The target is a barstar-domain protein from Tersicoccus, named for the bacterial inhibitor of the ribonuclease barnase.

Target sequence: MQQLTTAQWRRRREVAGRGHARRPETTGPPVREVRSGATRAVALDRFARTLRFPAHFGATLDALADSLRDAAKIPFTLVWVVDPALPATDADRITEVLGFVEDEVTAARDAAPPSVRSRPAFTVVVVRD

The starting design is a 63-residue minibinder: MTIFEELEKVYKKAVKNPKDREALFKLVKKFKKEKKKNGIKLSKEQQLIYILALRVAKKVLLQ

Folding the sequences together gives this model.
Amino acid sequence: MQQLTTAQWRRRREVAGRGHARRPETTGPPVREVRSGATRAVALDRFARTLRFPAHFGATLDALADSLRDAAKIPFTLVWVVDPALPATDADRITEVLGFVEDEVTAARDAAPPSVRSRPAFTVVVVRD
Amino acid sequence: MTIFEELEKVYKKAVKNPKDREALFKLVKKFKKEKKKNGIKLSKEQQLIYILALRVAKKVLLQ
Repeated sequence: MQQLTTAQWRRRREVAGRGHARRPETTGPPVREVRSGATRAVALDRFARTLRFPAHFGATLDALADSLRDAAKIPFTLVWVVDPALPATDADRITEVLGFVEDEVTAARDAAPPSVRSRPAFTVVVVRD
Repeated sequence: MTIFEELEKVYKKAVKNPKDREALFKLVKKFKKEKKKNGIKLSKEQQLIYILALRVAKKVLLQ
């Protein structure tokens, strides 16, 4: 799980935005960004909306872990942007859940047949100062 | 004993005894760092054990 500062992430976005449009089949997997907001509840809601979790999503850390694992069956890069207003304990807890899901999905992919292992990976990038 | 062998041992205890889940959680975090730092490769059997250990350890986060 890679960690970037806000400045590093802004610079990466600026370079990508100034380049020509990149075709998905010739570049990495889709990038999906979730900005935390100021509370755990807002962060969980933003995960659900951005990643299109099912309507029965219970807005708990357990539900986040399960729903994210399911979403990651189709590989993408999750960019988790931690707002300084989010309490550090909530930020730490959510970030650790994302790391455990990333590791679980990666281990399952590494144990799969070559046809699965040749696909792009699910990865998490944490943006936090 | 390797760090993975230690992880497997603690995982087996944590499956049987919820009180050992905190120890498993701490060890999983340590193993994740060591795996990345040292480029540790797991066999397919070890990867299954690791997945199961991650699932049990994750329960500590969900309290």

The site is mostly helical. The target's stretch from R93 to A111 offers an aromatic ring at F100, acidic side chains at E96, D103, E104 and D110, and small alanines at A107, A108 and A111. Target L61, D62, A65 and R69 lie alongside, and the binder faces this surface with helices 2 and 3.

All structures and binding effects here come from computed models of the complex, not from measurement. Each mutant is made from the best design so far, called the parent, and is compared with it.

## Y50M

In helix 3 of the binder, Y50 rests against target A107. Methionine replaces its ring with a flexible chain. Against the target, the Y50M mutant is predicted to perform far worse than the parent.

The model finds no reliable binding arrangement, so there are no new contacts to read. A flexible side chain may cover the small alanine less well.

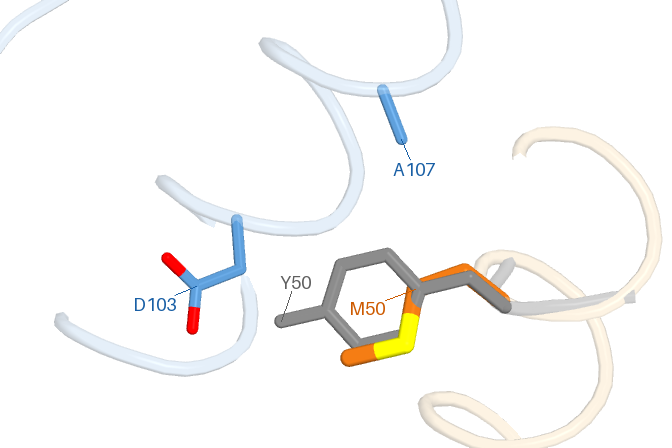
Y50M near target D103 and A107, with the old side chain in gray, the new one in orange and target residues in blue. Only one of the repeated predictions is pictured each time, with dashes for its possible hydrogen bonds; some don't hold up in repeat predictions, and the text doesn't count them.

## K36R and Y50L

Binder K36, in helix 2, only grazes target M1, while Y50 lies on A107. With both mutated, predicted affinity improves over the parent, and this mutant takes its place.

R36 has no steady partner on the target, and L50 only brushes A107. These contacts do not explain the gain, and neither mutation can be credited alone.

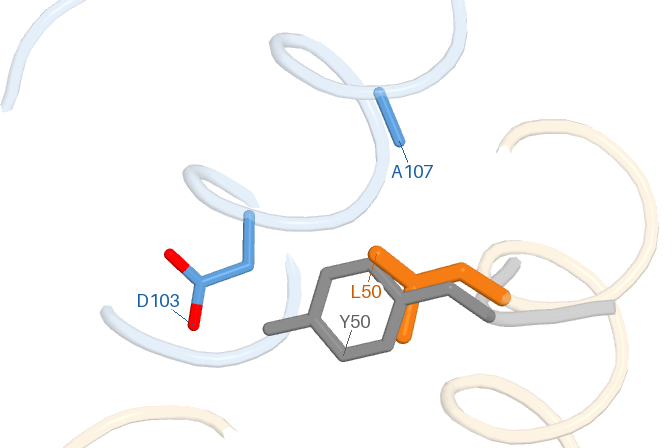
Y50L with target D103 and A107.

## K44L

Binder K44, in helix 3, sits against target A111. Under K44L, modelled binding is severely impaired.

Leucine still touches A111, so the contacts leave the loss unexplained. One possibility is that this position, at the edge of the interface, suits a charged group that can reach water.

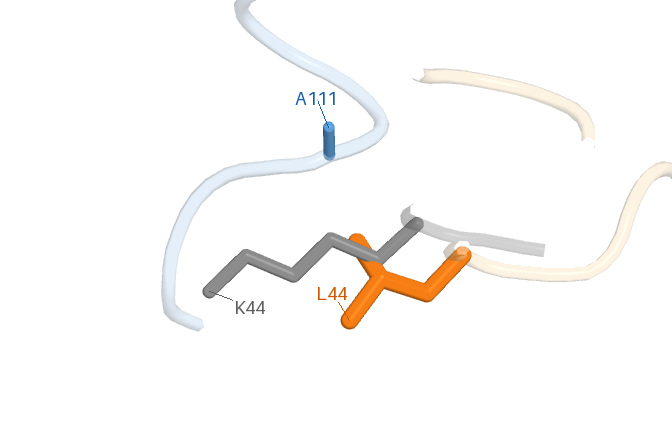
K44L beside target A111.

## F25I

Binder F25, in helix 2, presses its ring against target F100. Scored against the target, F25I shows a large predicted loss in affinity.

The binder no longer docks convincingly. Isoleucine is still hydrophobic, but it probably cannot reproduce the reach and flat face of phenylalanine.

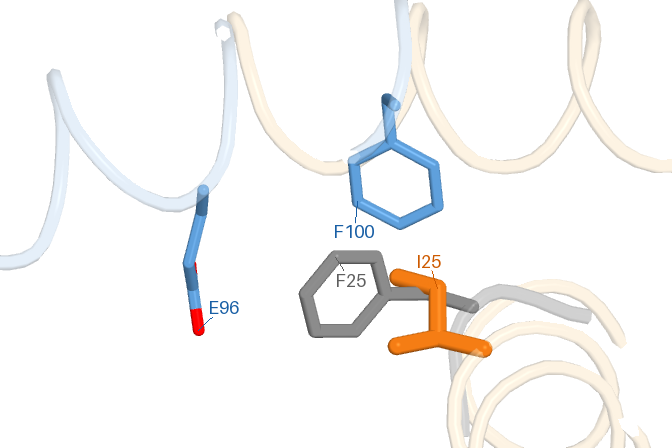
F25I with target E96 and F100.

## L61V and L62F

Near the end of helix 3, binder L61 contacts target E96, V97 and F100, and binder L62 contacts the target's own L61 and D62. In the L61V, L62F mutant, the computed interaction is greatly weakened.

No dependable complex emerges. Valine may be too short for the first site, or phenylalanine too bulky for the second, but the pair cannot tell us which.

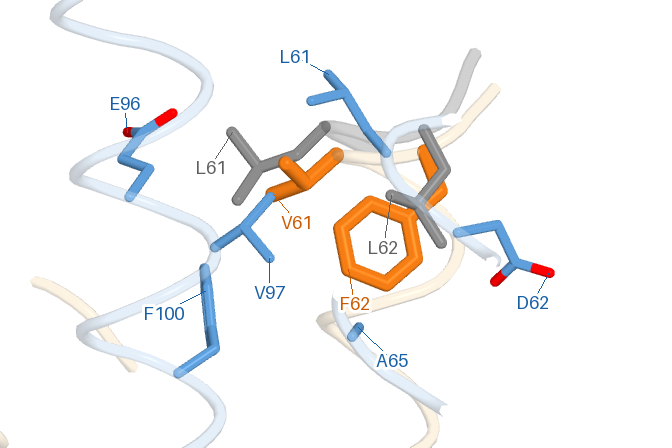
Binder L61V and L62F among target L61, D62, A65, E96, V97 and F100.

## K29Q and R55N

Binder K29, in helix 2, forms a salt bridge with target E96. Binder R55, in helix 3, lies against target E104 and forms a salt bridge with it, though it also comes near the positive R69. Relative to the parent, K29Q with R55N makes the predicted interaction much weaker.

The model cannot place the binder with confidence. Neutral amides cannot form salt bridges, which plausibly matters on this acidic helix, although the cost of each mutation is unknown.

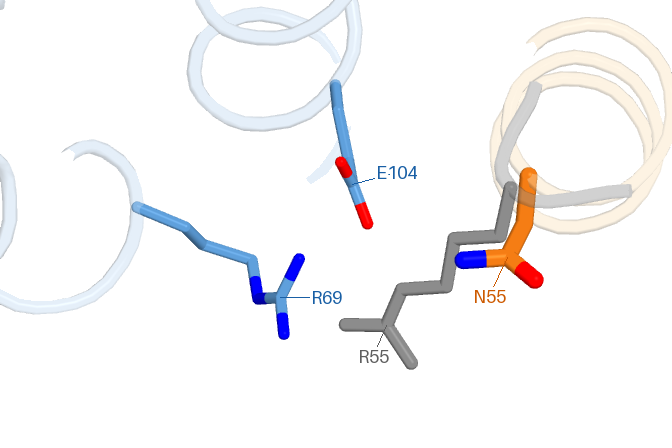
R55N with target R69 and E104.

## R36H

Binder R36 has no consistent contact with the target in this parent. The R36H mutant is expected to perform worse than the parent.

Histidine finds no steady partner either, so the contacts offer no reason for the decline. A position can affect the prediction without holding the target directly.

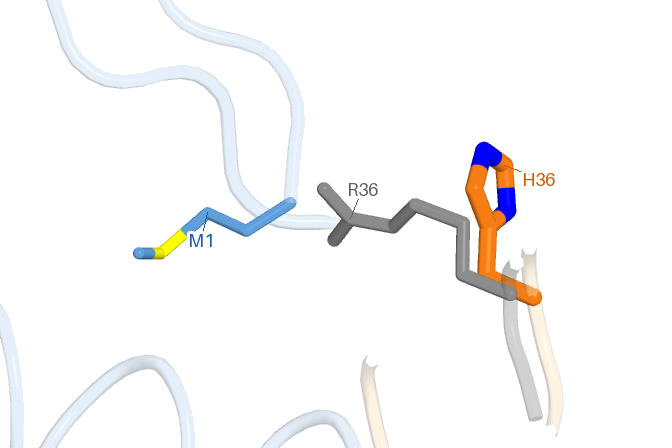
R36H and target M1.

## R55H

Here binder R55, which pairs with target E104 close to R69, is mutated alone. Predicted affinity declines steeply from the parent.

No credible docked structure remains. Histidine, like the asparagine tried earlier, is shorter than arginine and largely uncharged at neutral pH. The likely lesson is that E104 needs a long, positive partner, even with R69 nearby.

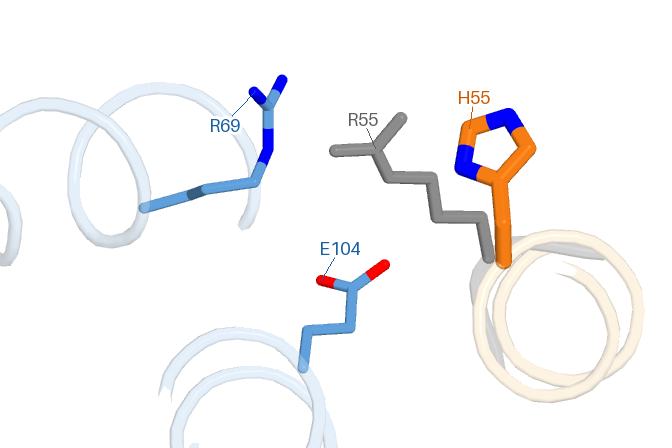
R55H with target R69 and E104.

## L50I

Binder L50 makes only light contact with target A107, and isoleucine is its isomer. Under L50I, predicted binding is badly impaired.

The model settles on no clear binding mode. Isoleucine branches next to the backbone, which suits a helix less well and shifts its bulk. Since methionine also fares poorly where tyrosine and leucine serve, shape seems to matter here beyond hydrophobicity.

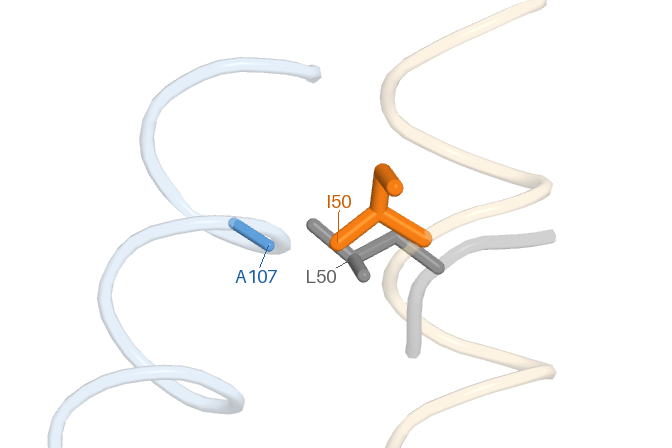
L50I beside target A107.

## L54S and A57Y

In the middle of helix 3, binder L54 lies across target F100, D103 and E104, and binder A57 fits against F100. Scored together, L54S and A57Y give a large loss in computed affinity.

The position of the binder becomes uncertain. Serine would remove a central nonpolar surface, and tyrosine would put a ring where only a methyl group sat. Either could disrupt the fit around F100.

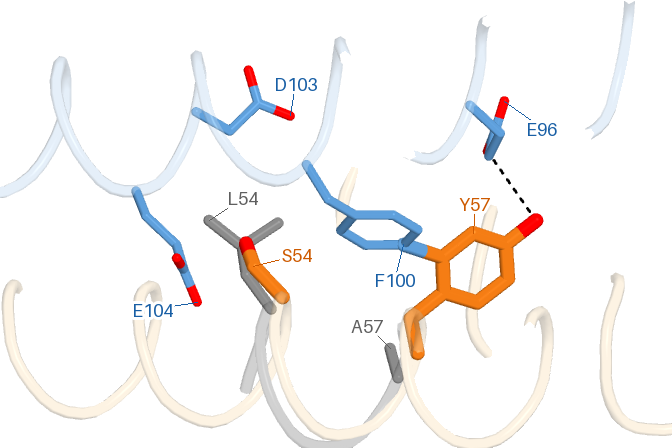
L54S and A57Y with target E96, F100, D103 and E104.

## V28F

Binder V28, in helix 2, is another neighbor of target F100. In the V28F mutant, the modelled interaction is sharply weakened.

There is no trustworthy complex to inspect. F100 is already surrounded by binder side chains, so an added ring probably crowds it.

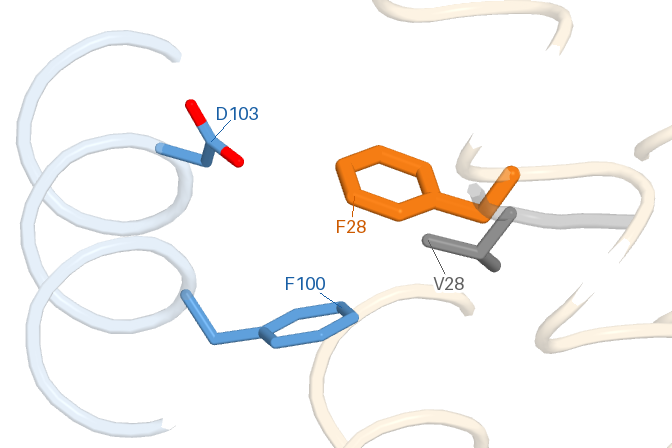
V28F with target F100 and D103.

## L61R

Binder L61, which contacts target E96, V97 and F100, now changes alone. Relative to the parent, L61R makes the predicted interaction far weaker.

The model yields no well-defined complex. Arginine could in principle pair with E96, but it would also bring a charge against the nonpolar V97 and F100. Together with the earlier valine-containing mutant, this suggests a site fitted to leucine.

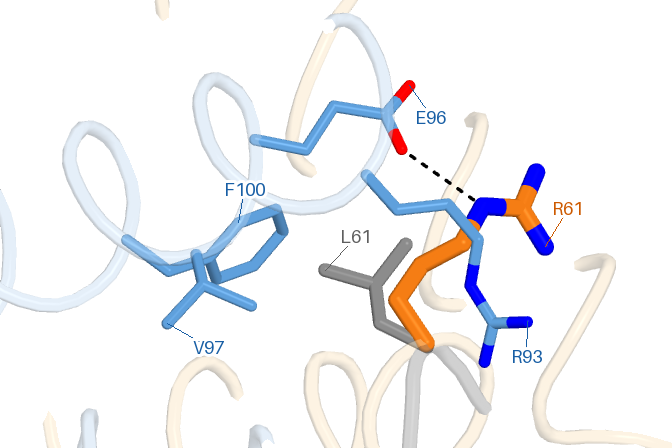
Binder L61R with target R93, E96, V97 and F100.

## Q47N

Binder Q47, in helix 3, lies against target D110 and A111. Asparagine keeps the amide and shortens the chain by one carbon. The Q47N mutant is predicted to perform far better than the parent, and it becomes the new parent.

N47 retains D110 and A111 and adds A107, while binder L48 now meets A111. Alanines protrude very little, so a shorter side chain probably lets this end of the helix settle closer to them.

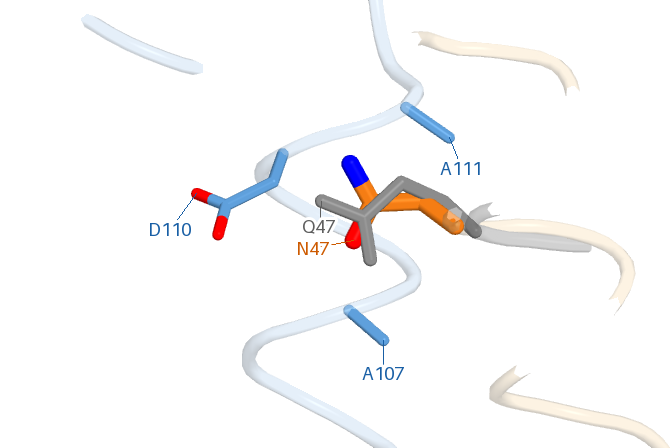
Q47N with target A107, D110 and A111.

## F25W

Binder F25, resting on target F100, is now enlarged to tryptophan. Predicted affinity falls far below that of the parent.

W25 still contacts F100, but binder K29 no longer lies snugly against target E96. The larger ring may disturb its neighbor one turn along the helix. With isoleucine also disfavored, this position appears tuned to phenylalanine's size and shape.

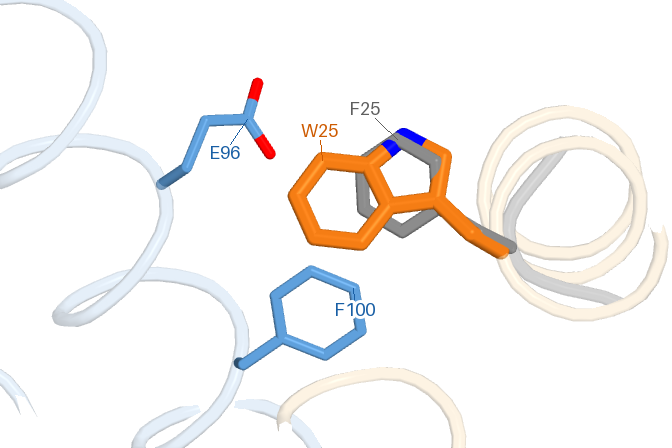
F25W with target E96 and F100.

## K58M

Binder K58, in helix 3, touches target A65 and F100 and forms a salt bridge with E104, but sits near the like charge of R69. Under K58M, modelled binding is improved, and the mutation is carried forward.

M58 lies against V97 and F100. Binder K32 also gains contact with F100 and a hydrogen bond to the backbone of target G99. Better nonpolar packing and relief from R69 probably outweigh the lost salt bridge, especially as R55 still pairs with E104.

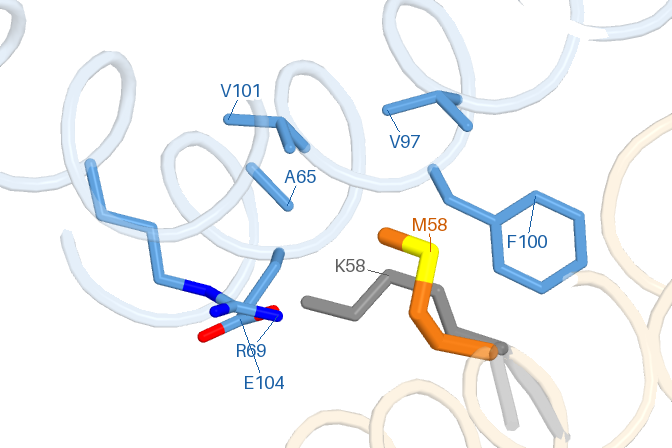
K58M among target A65, R69, V97, F100, V101 and E104.

## R36L

In the current parent, binder R36 rests on target M1 and hydrogen-bonds to its backbone. Scored against the target, R36L shows essentially no change in predicted affinity, and the parent is kept.

Leucine only skims M1, so the hydrogen bond appears to add little. This also argues against lost charge as the cause of the earlier decline with histidine, although the parents differ.

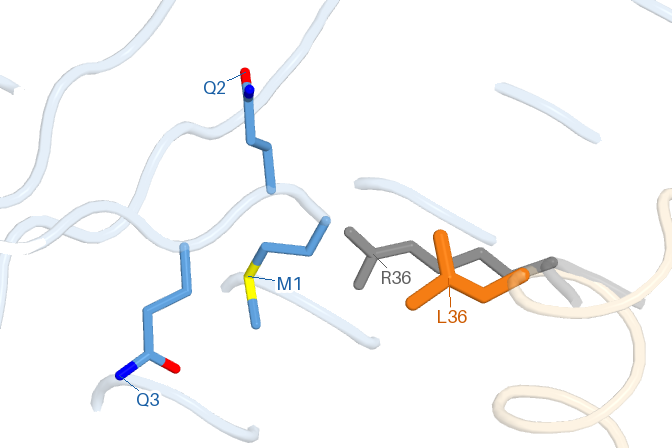
R36L near target M1, Q2 and Q3.

## The resulting design

The best design overall carries K36R, Q47N, Y50L and K58M. It is predicted to bind far better than the starting design, and its interface is modelled with confidence.

Final sequence: MTIFEELEKVYKKAVKNPKDREALFKLVKKFKKEKRKNGIKLSKEQNLILILALRVAMKVLLQ

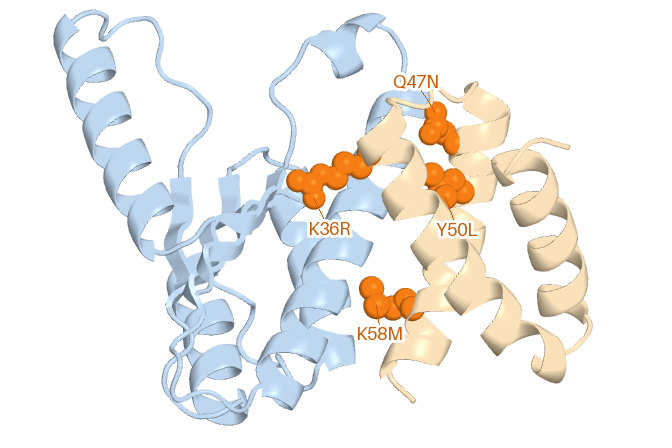
The whole final complex, with the target in pale blue, the binder in pale orange and side chains that differ from the start as orange spheres.

## What this target wants

The predictions favor a closely fitted nonpolar shell around target F100, built from binder F25, V28, L54, A57, M58 and L61. They prefer phenylalanine at 25, a small side chain at 28, methionine over lysine at 58 and leucine at 61. The support for L54, A57 and binder L62 is less direct, since they change only in pairs.

Around this core, they favor long, positive side chains facing the target's acids: K29 to E96, K32 to D103 and R55 to E104. Only R55 is tested alone. Over target A107, A108 and A111, they favor a close approach by binder N47, L48, L50 and I51, with lysine kept at 44. Position 36 accepts arginine or leucine but does less well with histidine.

The models disfavor larger rings beside F100, a positive charge at binder 58 or 61, and the loss of arginine at 55. They also warn against treating hydrophobic residues as interchangeable, since isoleucine at 25 and methionine or isoleucine at 50 each bring a large predicted loss.